Designing a minibinder against HupJ

Target, hydrogenase expression/formation protein HupJ from Hyphomicrobiales: MSAATIGERLASIYRAIAEGAMRGMPICNPDLEVQAVGFRGHAGHAIGVVVTPWFMNIVLAEVAGGPALPPARLGDVRAVSLPAGRIEVTVGELDGFGRLDAASLFSPMFGFADPAATYQTAAAAMAALFKPDGYDVPPPARDRRALLFGRGSSAP

Starting minibinder: MKEFYLMISLRAEEDGKIARLTRLFNVKDFTLDILDDFIEEFKEYLIDEGFEDPDNYEIDYHLVNIEP

Folding the sequences together gives this model.
């Protein structure tokens, strides 16, 4: 299964989640859609960006016939070496898919106006991660409490 | 039966000192008030651990399926 096919499979799963369990959740940006962006091979694994209405994450996944990801428990953090430098990923698992390690680029997603903006940012992030010795990697997600909660703006 | 959970991680780093707090929230019960309470708990932890800027942290969302 190619890295692109893994990205398409992840997008399909997350799209179903967005229309089911996560539908209407307050952390979801309703103007966005699920995207799989820039999936490619790296060290025998698949790496790319998954965009959802509630996060934009770099993800690492196993490829059939390739090496396993290092053994770990759900929620463990581990370092991964990329051409641009090291990133920390959180070990996860997704039913119907399996092991999925991820690093947050954005959580939440309210700063994005539309799917074209999320696609551009995700593609730029992948390009930056694979530039050796020089990178303009988007900063990790920061608490955007005023943007996320909207307490003063939306609730009495 | 497995249900969807948000696995939310909060992380802060100052001068090589790292603090991290991770918690699972059932999607069915999740609210922004619950998230705010979790964040405030983390900020109190950062203050207790001597962090100078408890507002400078990162948040990560992950979605997982587990038995309730």
């Amino acid at each position: 299964m190619s890295a692109a096919t893994i990205g398409e499979r992840l997008a399909s799963i997350y799209r179903a989640i967005a229309e089911g369990a996560m539908r209407g959740m307050p952390i979801c940006n309703p103007d966005l859609e699920v995207q799989a962006v820039g999936f490619r091979g790296h060290a025998g694994h698949a790496i790319g960006v998954v965009v959802t209405p509630w996060f934009m994450n770099i993800v690492l996944a196993e490829v059939a016939g390739g090496p396993a990801l290092p053994p770990a428990r759900l929620g463990d953090v581990r370092a991964v070496s990329l051409p641009a430098g090291r990133i920390e990923v959180t070990v996860g698992e997704l039913d119907g898919f399996g092991r999925l390690d991820a690093a947050s680029l954005f959580s939440p997603m309210f700063g994005f106006a539309d799917p074209a903006a999320t696609y551009q940012t995700a593609a730029a992030a992948m390009a930056a991660l694979f530039k050796p010795d020089g990178y303009d990697v988007p900063p990790p997600a920061r608490d955007r409490r005023a943007l996320l909660f909207g307490r003063g703006s939306s609730a009495p | 039966m497995k249900e969807f959970y948000l696995m939310i991680s909060l992380r802060a780093e100052e001068d090589g000192k790292i603090a991290r707090l991770t918690r699972l929230f059932n999607v069915k019960d999740f609210t922004l008030d619950i998230l705010d309470d979790f964040i405030e708990e983390f900020k109190e932890y950062l203050i207790d651990e001597g962090f100078e800027d408890p507002d400078n942290y990162e948040i990560d969302y992950h979605l997982v399926n587990i038995e309730p």

All structures and binding changes here are computed predictions, and none has been checked by experiment.

1. How would Arg20→Leu change the binder's engagement with the target? Result: It weakens predicted engagement. In the binder's second strand, Arg20 lies against target Val77 and forms a salt bridge with Glu88. Leucine cannot pair with that acid, a plausible cost, though the variant has no reliable modelled pose. The starting design remains the baseline, the best so far, on which each swap is made.

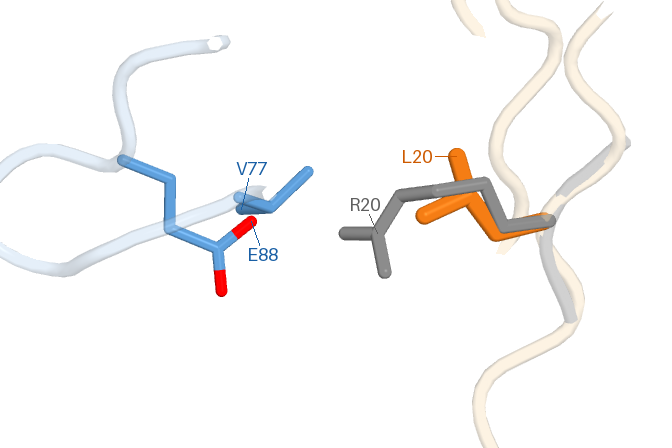
Arg20→Leu overlaid on the earlier design's pose, with the old side chain gray, the new one orange, and target Val77 and Glu88 blue. The close-ups each come from a single predicted structure, whose polar contacts are dashed; a bond that most other predictions lack is treated as absent in the text.

2. Does Leu63→Ile leave the target bound more firmly than the baseline does? Result: No, less firmly, by prediction. Leu63, in the binder's third strand, rests against target Ile17 and Met22. Isoleucine is similarly hydrophobic but branches nearer the backbone, so shape may be the problem; its placement is uncertain. Leucine stays.

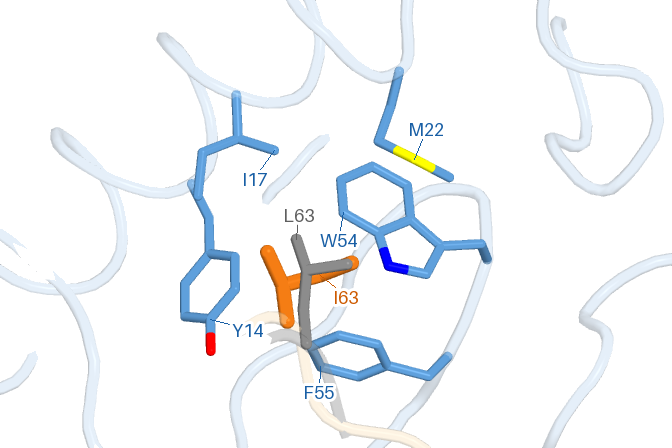
Leu63→Ile with target Tyr14, Ile17 and Met22.

3. Does Asn65→Met impair binding? Result: Yes, predicted binding is impaired. Asn65, further along the binder's third strand, meets target Asp95. A longer, nonpolar side chain may suit that acidic neighbour poorly, although there is no dependable pose to check. Asparagine is kept.

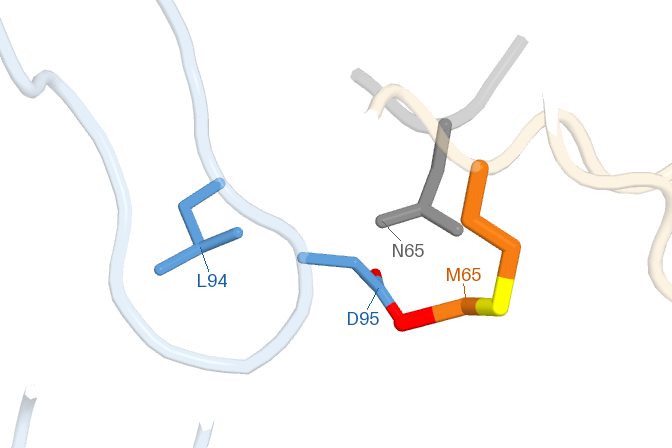
Asn65→Met with target Leu94 and Asp95.

4. Does binding rise after Ile59→Trp? Result: No, it is predicted to fall. The binder's third-strand Ile59 sits against Ser107 in a target loop. Tryptophan may be too bulky there, but the variant cannot be placed with confidence. The baseline stands.

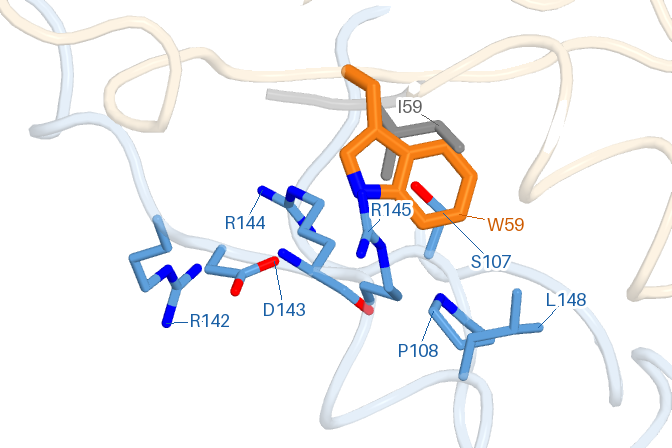
Ile59→Trp with target Ser107, Pro108 and Arg142 to Arg145.

5. Does the Asp60→Gly design gain or lose affinity compared with the baseline? Result: It gains a great deal of predicted affinity. Asp60, in the binder's third strand, presses against target Ser104 and hydrogen-bonds to it, whereas glycine only grazes Ser104 and Ser107. Elsewhere, binder Lys2 gains a salt bridge to target Glu93, and binder His62 loses contact with target Thr90. The aspartate may have cost more through crowding or burial of a polar group than its hydrogen bond repaid. This design becomes the baseline.

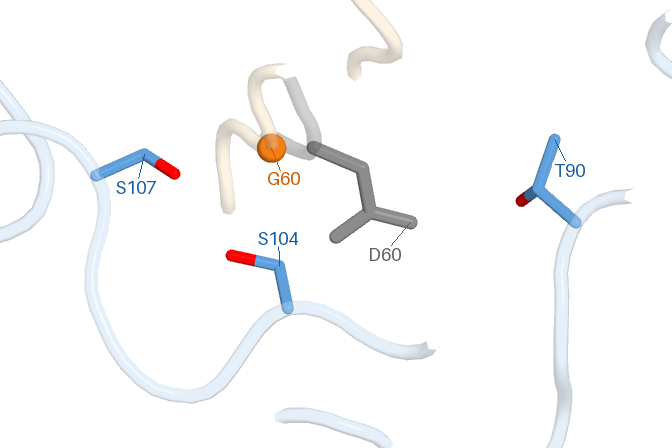
Asp60→Gly with target Thr90, Ser104 and Ser107.

6. If Gly60→Asn were made, would binding suffer? Result: Yes, predicted binding would suffer badly. Glycine fits close to target Ser104 and Ser107, while the asparagine design finds no trustworthy pose. Since neutral asparagine and charged aspartate both trail glycine by far, size or backbone freedom probably matters more than charge. Glycine is retained.

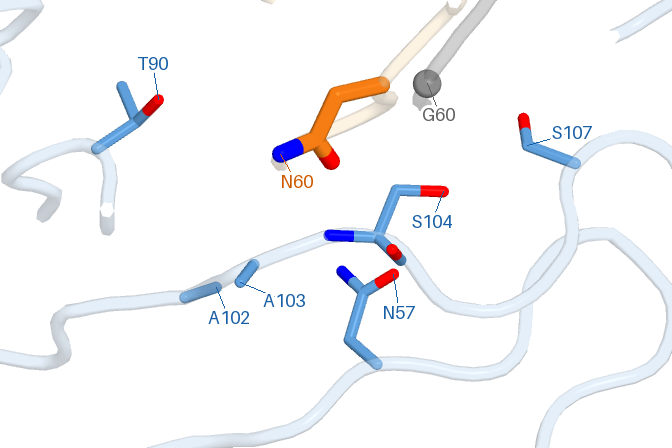
Gly60→Asn with target Asn57, Ser104 and Ser107.

7. How would Phe30→Leu change engagement with the target? Result: It weakens modelled engagement. From a binder loop, Phe30 covers target Met25 and Ile27, which leucine hardly reaches. Binder Leu6 also loses target Ile27, and binder Lys2 its salt bridge to target Glu93. This hydrophobic patch seems to need the larger ring, and phenylalanine stays.

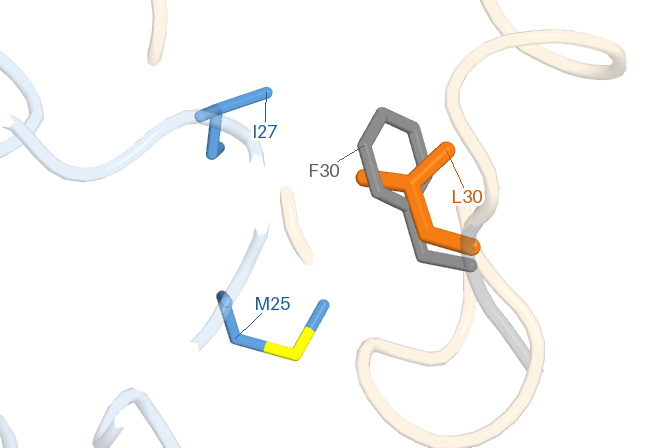
Phe30→Leu with target Met25 and Ile27.

8. Does His62→Phe leave the target more firmly bound? Result: Yes, more firmly, by prediction. In the baseline, third-strand His62 leans on target Ala102; phenylalanine extends that contact to Thr90 and Ala103. Binder Leu6 gains target Met22, while binder Glu58 eases away from target Arg142. A nonpolar ring probably covers these small strand residues better than polar histidine does. The swap joins the baseline.

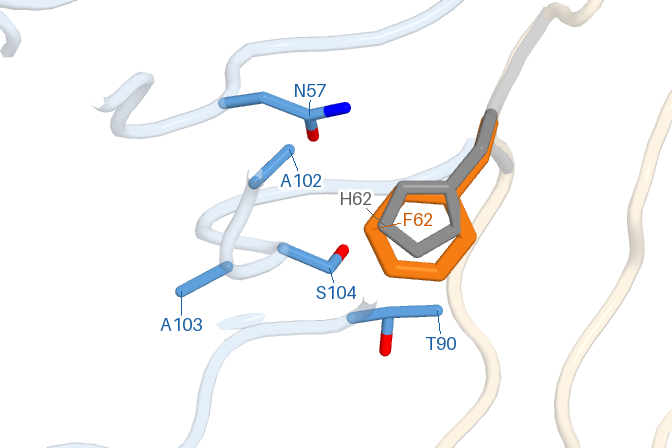
His62→Phe with target Thr90, Ala102 and Ala103.

9. Does Met7→Ile impair binding? Result: Yes, predicted binding is severely impaired. Met7, in the binder's first strand, lies over target Gly75, which isoleucine merely skims. Binder Leu6 and Arg20 also lose target Met22 and Val77, respectively. Glycine offers no side chain, so reaching it may take methionine's length and flexibility. Methionine remains.

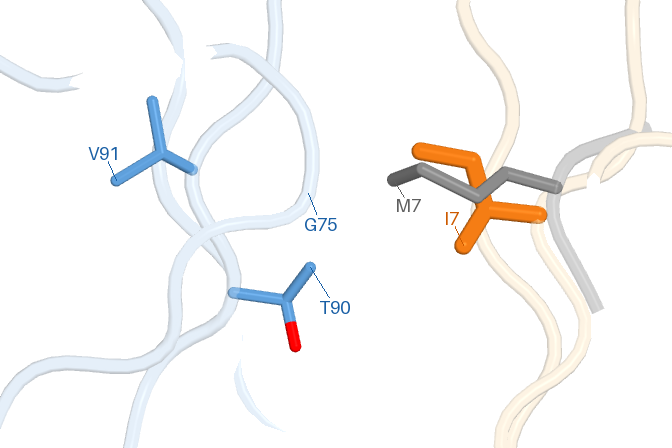
Met7→Ile with target Gly75, Thr90 and Val91.

10. Does binding rise after Lys2→His? Result: No, computed binding stays about flat. Lys2, in the binder's opening loop, forms a salt bridge with target Asp95. Histidine stays against that residue and hydrogen-bonds instead, while binder Leu6 loses target Met22. One polar interaction apparently substitutes for the other. The baseline keeps lysine.

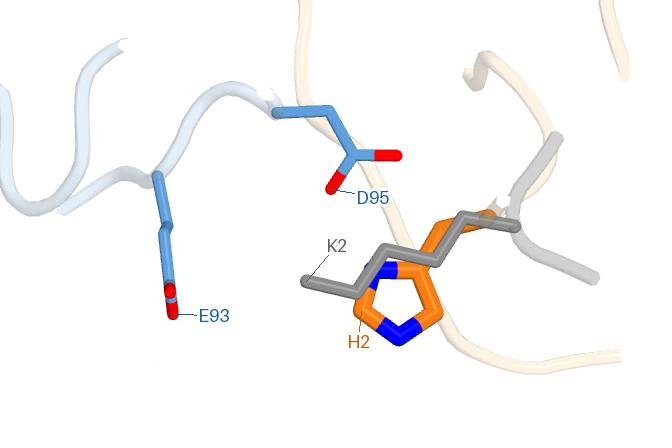
Lys2→His with target Glu93 and Asp95.

11. Does the Phe62→Thr design gain or lose affinity? Result: It loses much of its predicted affinity. The binder's ring spans target Thr90, Ala102 and Ala103, but threonine only brushes Phe55, Asn57 and Ala102. The binder shifts, its Leu6 and Leu63 lose target Met22 and Tyr14, respectively, and its Asn65 loses a backbone hydrogen bond to target Glu93. With histidine also ranking below phenylalanine, a broad nonpolar face appears to anchor this strand. Phenylalanine is kept.

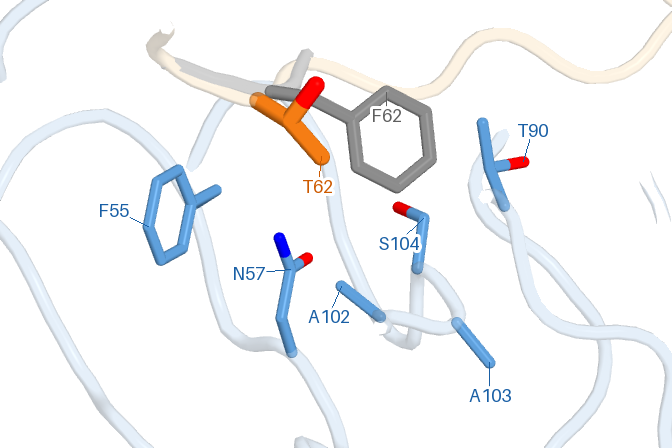
Phe62→Thr with target Phe55, Asn57, Thr90, Ala102 and Ala103.

12. If Glu58→Lys were made, would binding suffer? Result: No, it is expected to hold roughly steady. Glu58, early in the binder's third strand, has only glancing contact with target Ala141 and Arg142, and lysine finds no lasting partner. Such loose contact may explain why reversing the charge matters little. Glutamate stays.

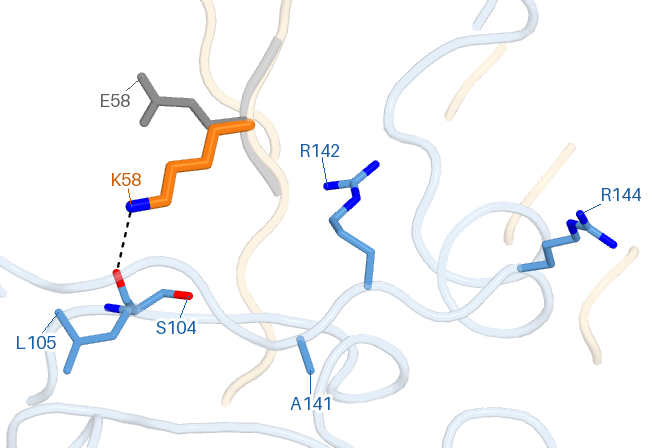
Glu58→Lys with target Ala141, Arg142 and Arg144.

13. How would Asp55→Thr change engagement? Result: It leaves predicted engagement about unchanged. Asp55, in a binder loop, just brushes target Ser153 and Ser154, and threonine makes no persistent contact. Although the binder's placement shifts, this position seems peripheral. The swap is not carried forward.

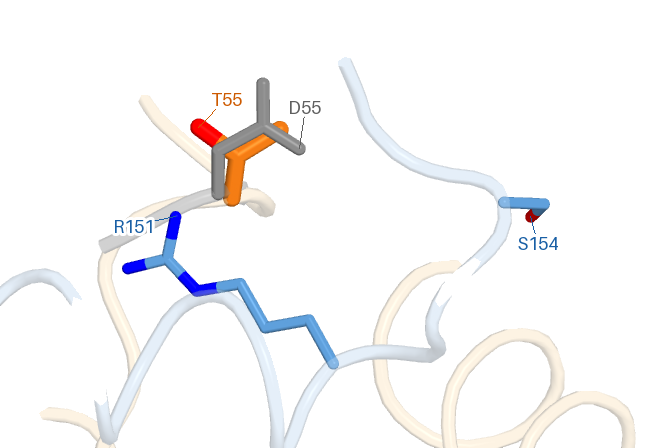
Asp55→Thr with target Arg151 and Ser154.

14. Does Asn65→Lys leave the target more firmly bound? Result: No, less firmly, as modelled. Lysine still meets target Asp95 but forms no salt bridge, and the backbone hydrogen bond to target Glu93 disappears. Binder Leu6 and Phe62 lose target Met22 and Ala103, respectively. As with methionine, a long side chain may unsettle this part of the strand. Asparagine remains.

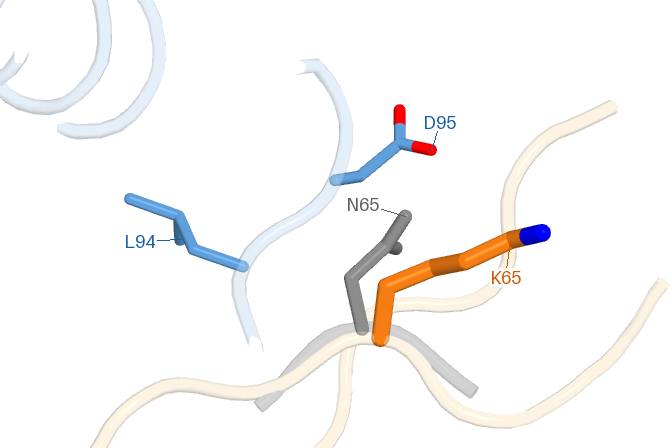
Asn65→Lys with target Leu94 and Asp95.

15. Does Tyr61→Met impair binding? Result: Yes, computed binding is impaired. The binder's third-strand Tyr61 nestles among target Ile27, Trp54, Phe55, Ser107 and Pro108, with backbone hydrogen bonds to Asn57 and Ser107. Methionine keeps much of this but gives up Pro108 and the Ser107 bond. Binder Leu32 gains target Ile27 as binder Leu6 loses it, and binder Leu63 and Asn65 lose their links to target Met22 and Glu93. The rigid ring probably seats the strand better, and tyrosine stays.

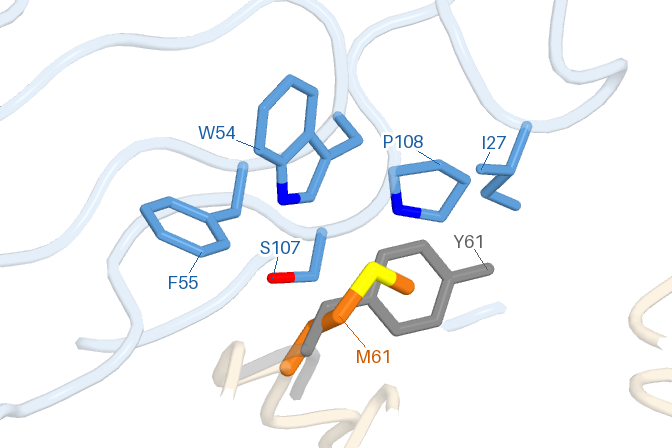
Tyr61→Met with target Ile27, Trp54, Phe55, Ser107 and Pro108.

16. Does binding rise after Ile66→Lys? Result: Yes, it is predicted to rise. Late in the binder's third strand, either side chain rests against target Leu74, lysine presumably through its hydrocarbon stem. Binder Met7 gains target Thr90, while binder Lys2 loses its salt bridge to target Asp95 and binder Leu63 loses target Met22. These contacts do not clearly explain the gain. The swap is carried forward.

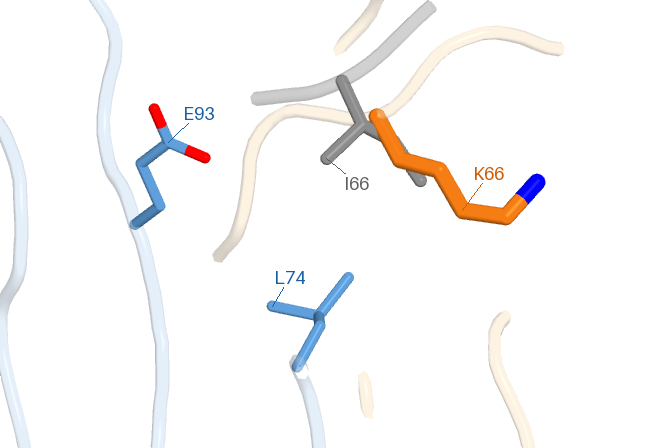
Ile66→Lys with target Leu74 and Glu93.

The best design overall carries Asp60→Gly/His62→Phe/Ile66→Lys and is predicted to bind far better than the start: MKEFYLMISLRAEEDGKIARLTRLFNVKDFTLDILDDFIEEFKEYLIDEGFEDPDNYEIGYFLVNKEP

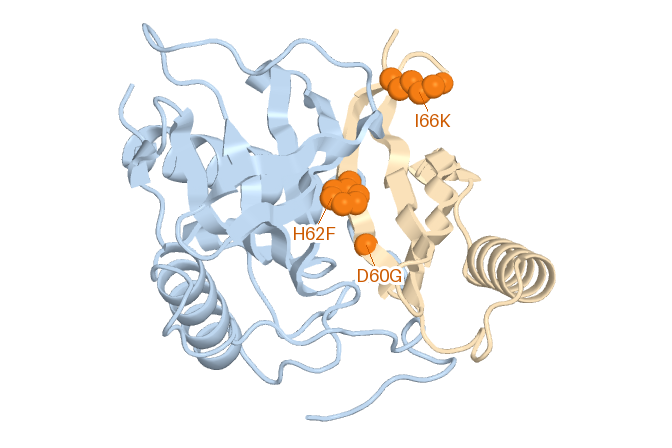
The final complex, with the target pale blue, the binder pale orange and the side chains that differ from the start as orange spheres.

Against HupJ, the predictions favor an interface carried by the binder's third strand: glycine at 60 beside target Ser104, tyrosine at 61 against target Trp54 and Phe55, and phenylalanine at 62 over target Thr90, Ala102 and Ala103. Further along, they prefer leucine at 63, compact polar asparagine at 65 and, for unclear reasons, lysine at 66. Support comes from the binder's flexible Met7 over target Gly75, its aromatic Phe30 on target Met25 and Ile27, and its positive Arg20 opposite target Glu88.

Binder positions 2, 55 and 58 tolerate the swaps tried. The predictions argue against aspartate or asparagine at 60, tryptophan at 59, isoleucine at 7 or 63, long side chains at 65, trading the charge at 20 for leucine, and removing the rings at 30, 61 or 62.